Interviewer: The target is adenylate cyclase from Aurantimonadaceae.

Target sequence: MAQEIERKFHVTSDDWRALADAGTRIRQFYLASREGLTVRVRRREGRPAVLTLKTGSGLSRGEFEYDIPDADADALEAAHLGTVIEKRRHLVPLGSLTIEVDVFAGPFAPLVTAEIELPAADHAVTLPSWIGREVTDDPRYGNGAMALAGAPPPA

Starting minibinder: MKRKKLKLTKEEAKRDALIIKVLMRAYKRYYKKVKKENPDSEEDFLKLVGFFETILNIYEDLPEELAEELKENRKEMKKIFKESKKMYEKLKKR

Designer: All structures and binding effects here are computed, not measured, and may be mistaken.

Interviewer: The first step combines L18A, F51I and L56F. Binder L18 rests against target A75 and L76, F51 meets target Y66, and L56 has no lasting contact. What happens?

Designer: The variant ranks worse, so the start remains our baseline. A18 loses touch with the target, I51 reaches target F64 and Y66, and F56 stays off the interface. Shortening L18 may cost useful hydrophobic contact, but the mutations aren't separated.

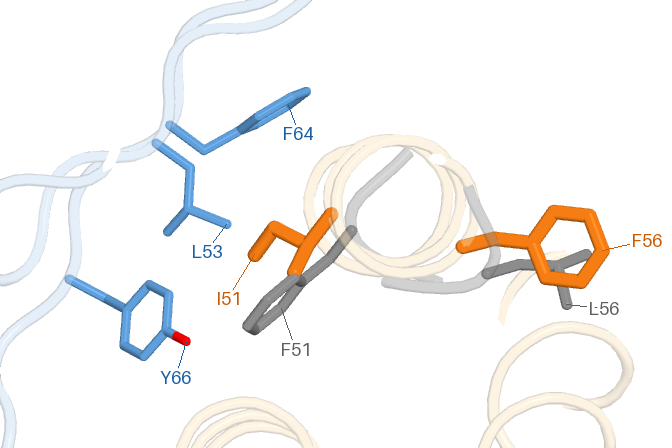
Binder F51I and L56F with target L53, F64 and Y66, showing old side chains in gray, new ones in orange and target residues in blue. The close-ups each come from a single predicted structure, whose polar contacts are dashed; the discussion ignores those that don't recur across predictions.

Interviewer: Binder R15 lies against target L31 and L81 and hydrogen-bonds to the backbone of A79. What does R15F do?

Designer: It ranks far worse. The prediction can't place the binder reliably, so there are no new contacts to interpret. A rigid ring with no hydrogen-bond donor may fit poorly where the flexible arginine sits.

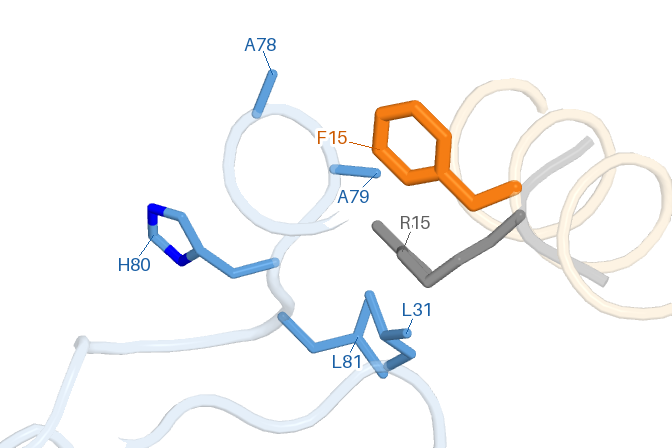
Binder R15F with target L31, A78, A79, H80 and L81.

Interviewer: And R15Q, replacing the same arginine?

Designer: That ranks about level with the baseline. Q15 hydrogen-bonds to the target backbone at L31 and A79 and touches L81. The binder shifts, and its F51 leaves target Y66. Glutamine's amide seems an adequate substitute, suggesting that hydrogen bonding matters more here than positive charge.

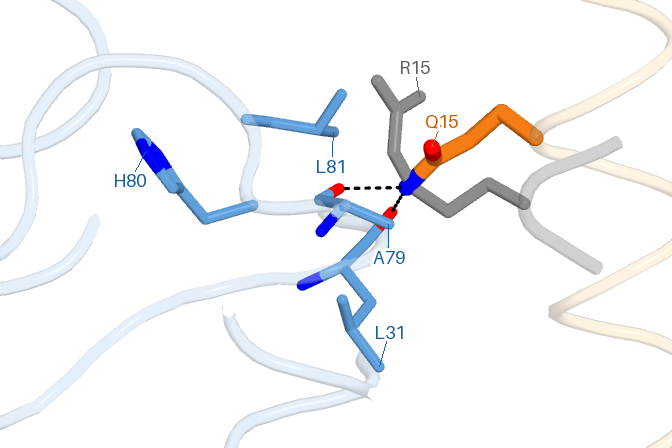
Binder R15Q with target L31, A79, H80 and L81.

Interviewer: In the binder's second helix, I58 sits against target L37. How does I58K fare?

Designer: Worse than the baseline. The L37 contact disappears, the pose moves, and K58 ends up near target R34. Trading a hydrophobic contact for neighbouring positive charges probably explains the drop.

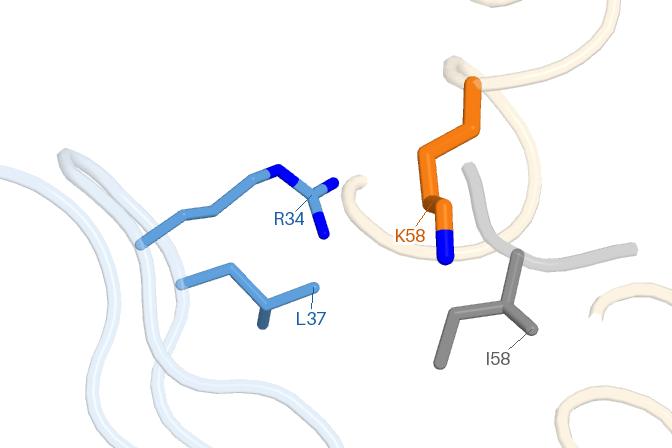
Binder I58K with target R34 and L37, the old binder overlaid on the new pose.

Interviewer: Next come R25N, R29W and T54Y. Binder R25 forms a salt bridge with target D72, R29 touches target P69, and T54 meets target L53 and T55.

Designer: Together they rank worse. N25 only grazes target Y66, W29 lies against target F64 and Y66, and Y54 contacts target L37 and T55 while hydrogen-bonding to the G36 backbone. The binder shifts, losing both the R25 salt bridge and the one from its D16 to target R34. The new rings may draw it away from those pairings, though no single mutation can be blamed.

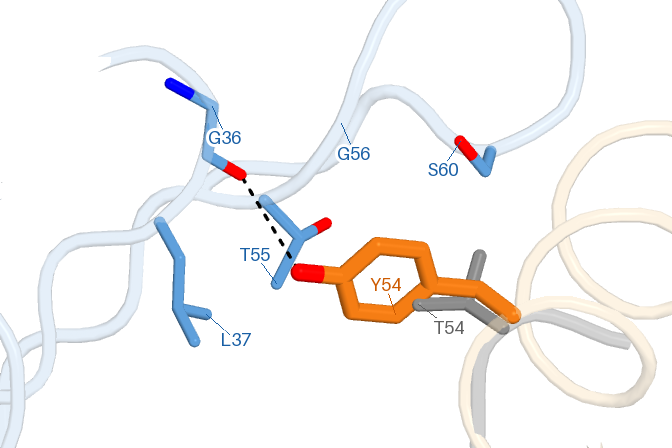
Binder T54Y with target G36, L37, T55, G56 and S60, the old binder overlaid on the new pose.

Interviewer: Back at binder R15, with its hydrogen bond to target A79 and contacts with L31 and L81, what about R15L?

Designer: Leucine ranks worse. It touches target L31, A79 and L81, but its side chain cannot hydrogen-bond. Since glutamine holds level and phenylalanine also falls, this site appears to prefer a flexible polar group that reaches the target backbone.

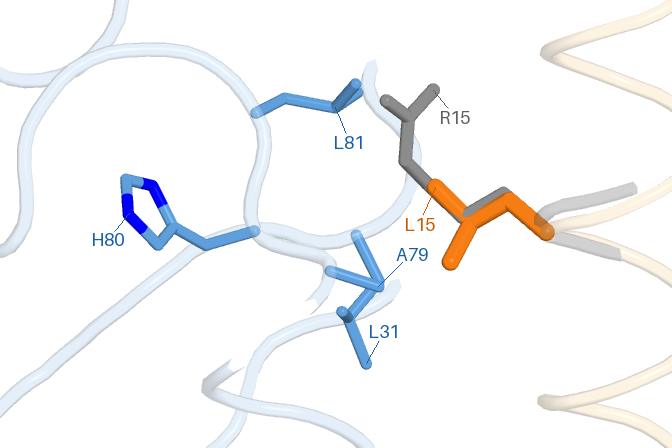
Binder R15L with target L31, A79, H80 and L81.

Interviewer: Y30, in the binder's first helix, only brushes target Y66. What comes of Y30Q?

Designer: It ranks better and becomes the baseline. Q30 settles against target Y66. Binder R29 gains a salt bridge with target D72 and binder F51 reaches target F64, although binder V22 loses target I68. The smaller side chain may let this region fit more closely.

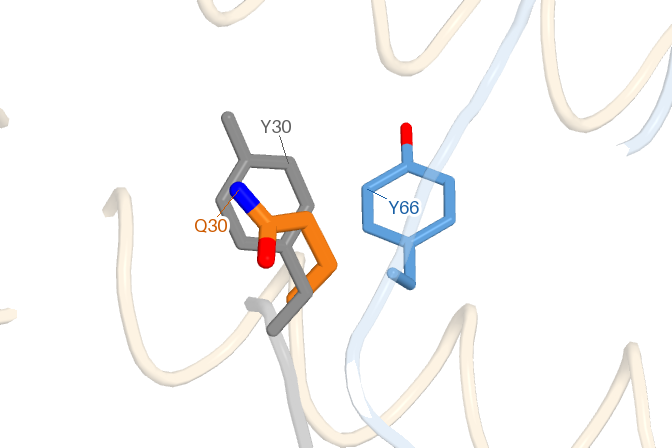
Binder Y30Q with target Y66.

Interviewer: Binder R29 now touches target P69 and pairs with D72. What if R29E reverses its charge?

Designer: The ranking hardly moves, and arginine stays. E29 has no steady partner, while binder V22 regains target I68. That may compensate, or the salt bridge may simply contribute little.

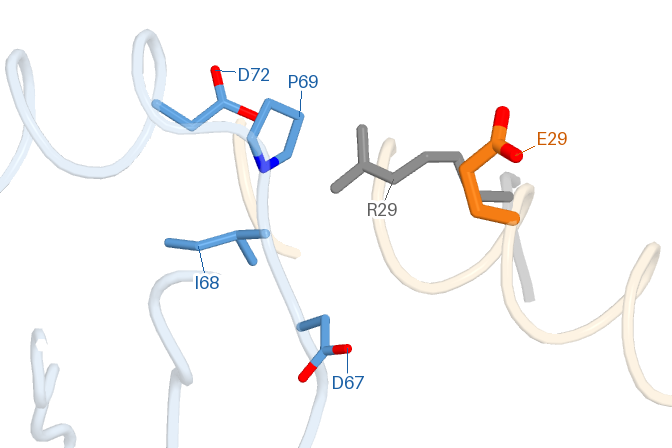
Binder R29E with target D67, I68, P69 and D72.

Interviewer: Now take M24H, Y27G and I58M. Binder M24 and Y27 make no sustained target contact, while I58 meets target L37.

Designer: This combination ranks better, and all three mutations join the baseline. H24 and G27 remain off the interface, M58 keeps the L37 contact, and binder L23 loses target L53. Those contacts don't explain the gain, and none of the mutations can take individual credit.

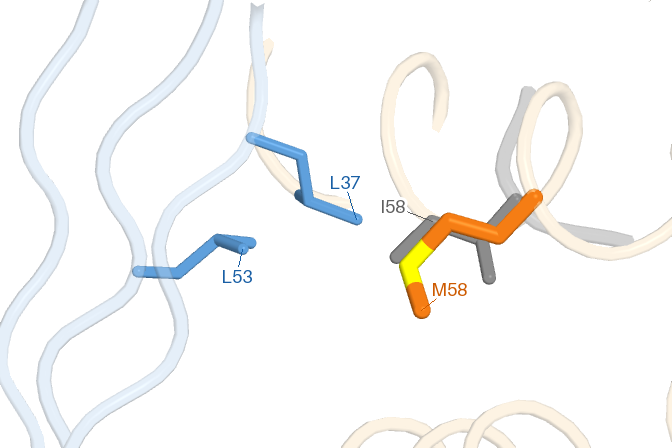
Binder I58M with target L37 and L53.

Interviewer: L23, in the binder's first helix, still rests on target L51. Where does L23G land?

Designer: It ranks better, so it is carried forward. G23 hardly reaches L51, but the binder's second helix gains contacts: K47 hydrogen-bonds to the backbone of target E65 and lies against Y66, while the backbone of binder L48 hydrogen-bonds to target Y66. Glycine usually destabilizes helices, but removing bulk here may give the binder room to settle against this strand.

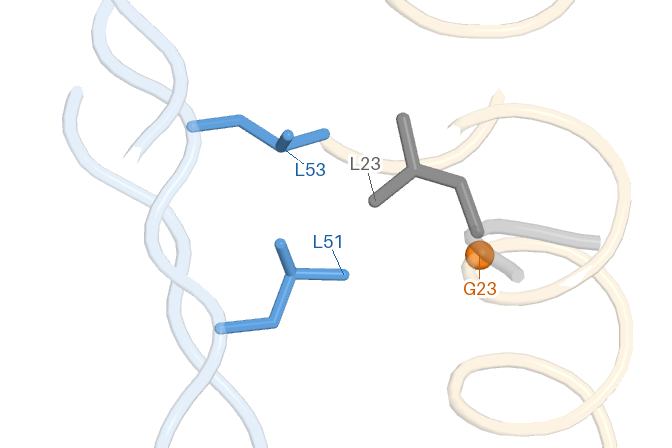
Binder L23G with target L51 and L53.

Interviewer: What about K10L, E42P and F52Y? None of the original binder residues touches the target consistently.

Designer: The ranking is essentially unchanged, and the baseline stands. The replacements make no steady contact either. Binder K47 and L48 lose their recently gained contacts, while binder A26 meets target Y66 and binder R29 hydrogen-bonds to the backbone of target D67. These changes may roughly balance.

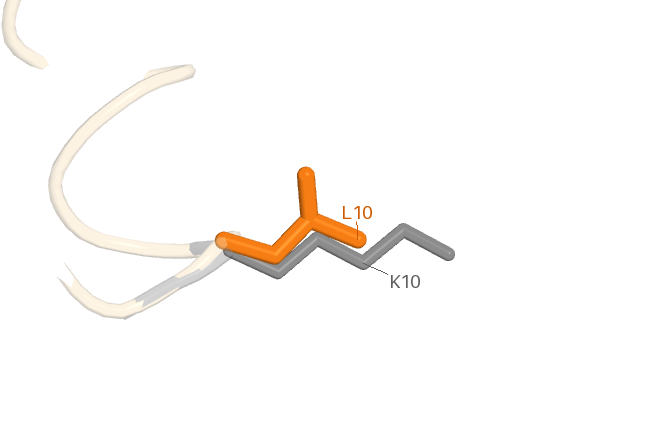
Binder K10L, with no target residue near enough to be drawn.

Interviewer: L8, in a binder loop, just skims target R34. How does L8S compare?

Designer: It ranks about the same and isn't kept. S8 has no lasting contact, while binder E12 forms a salt bridge with target R34. An extra charge pair apparently need not improve predicted binding.

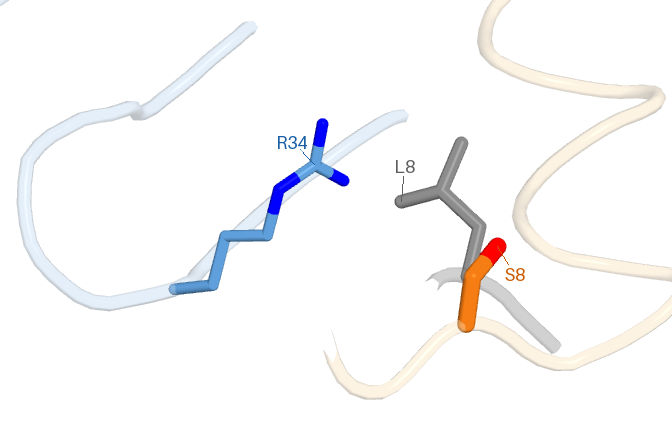
Binder L8S with target R34.

Interviewer: Consider L8Q, I19M and K47L. Binder L8 skims target R34, I19 sits against target L31 and V39, and K47 engages the target's E65 backbone and Y66.

Designer: That set ranks worse. Q8 and M19 keep their predecessors' partners. L47 moves to target F64, giving up the hydrogen bond, and binder L48 loses target Y66. Those losses may contribute, but similar ones are tolerated in the K10L combination, so a poorer fit of methionine at 19 is also possible.

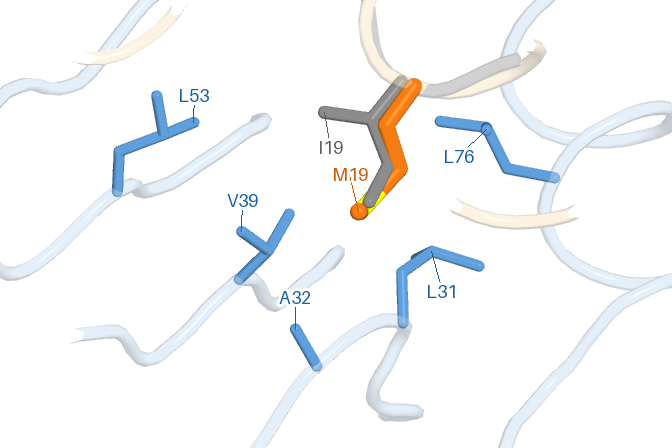
Binder I19M with target L31, A32, V39, L53 and L76.

Interviewer: Another step combines D16G, I19M and F51D. Binder D16 pairs with target R34, I19 touches target L31 and V39, and F51 nestles among target L53, F64 and Y66.

Designer: The result ranks far worse. G16 loses the salt bridge, and M19 retains only V39. D51 still touches F64 and Y66, even hydrogen-bonding to the latter, but leaves L53. Putting a charge against hydrophobic residues is probably costly, as may be losing the R34 pairing, though their shares can't be separated.

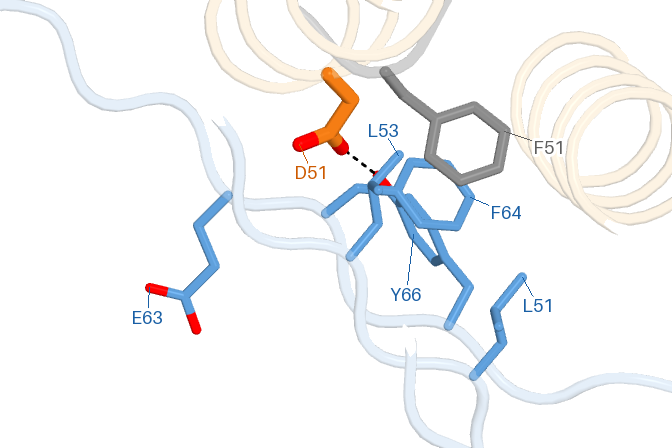
Binder F51D with target L51, L53, E63, F64 and Y66.

Interviewer: And V22K, R25N and G50W? Binder V22 contacts target I68, D72 and L76, R25 pairs with target D72, and G50 grazes target F64.

Designer: They rank roughly even with the baseline, which stays. K22 touches L76 and takes over the D72 salt bridge, while N25 only brushes D72. W50 lies against target R61 and F64, and binder K47 switches its hydrogen bond to the backbone of target S60. This looks like an exchange of comparable interactions.

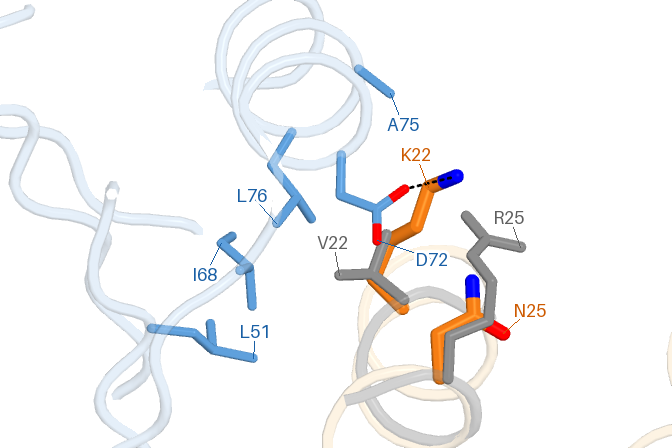
Binder V22K and R25N with target L51, I68, D72, A75 and L76.

Interviewer: Which design comes out best overall?

Designer: The one carrying L23G, M24H, Y27G, Y30Q and I58M. It ranks far better than the start, and its interface is predicted with confidence.

Final sequence: MKRKKLKLTKEEAKRDALIIKVGHRAGKRQYKKVKKENPDSEEDFLKLVGFFETILNMYEDLPEELAEELKENRKEMKKIFKESKKMYEKLKKR

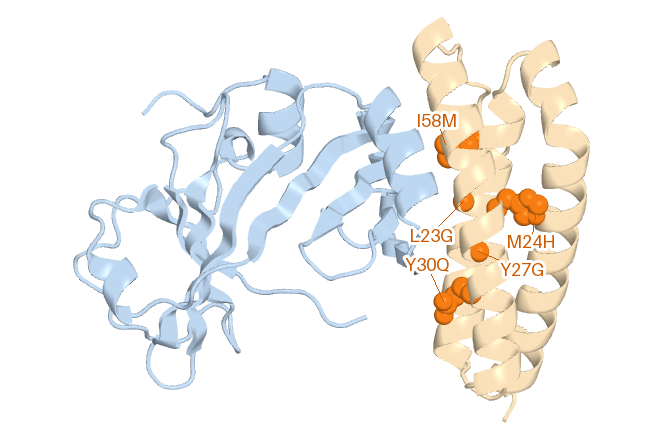
The whole final complex, with the target pale blue, the binder pale orange and side chains that differ from the start as orange spheres.

Interviewer: So what does this target want from a binder?

Designer: The predictions favor a hydrophobic face with polar anchors. On the binder's first helix, L18, I19 and V22 cover target L31, V39, I68 and L76. On the second, F51 meets target L53, F64 and Y66, T54 and I55 adjoin target L53, and M58 covers target L37.

Binder position 15 favors a hydrogen-bond donor such as arginine or glutamine. Acidic D16 and basic R25 complement target R34 and D72, while binder Q30, K47 and L48 gather around target Y66. Smaller can be better: glycine outranks leucine at binder position 23, and glutamine outranks tyrosine at 30.

The predictions disfavor hydrophobic replacements at 15 and lysine at 58. With less certainty, because the mutations come in groups, they also argue against shortening L18, putting methionine at 19, removing the acid at 16 or placing one at 51.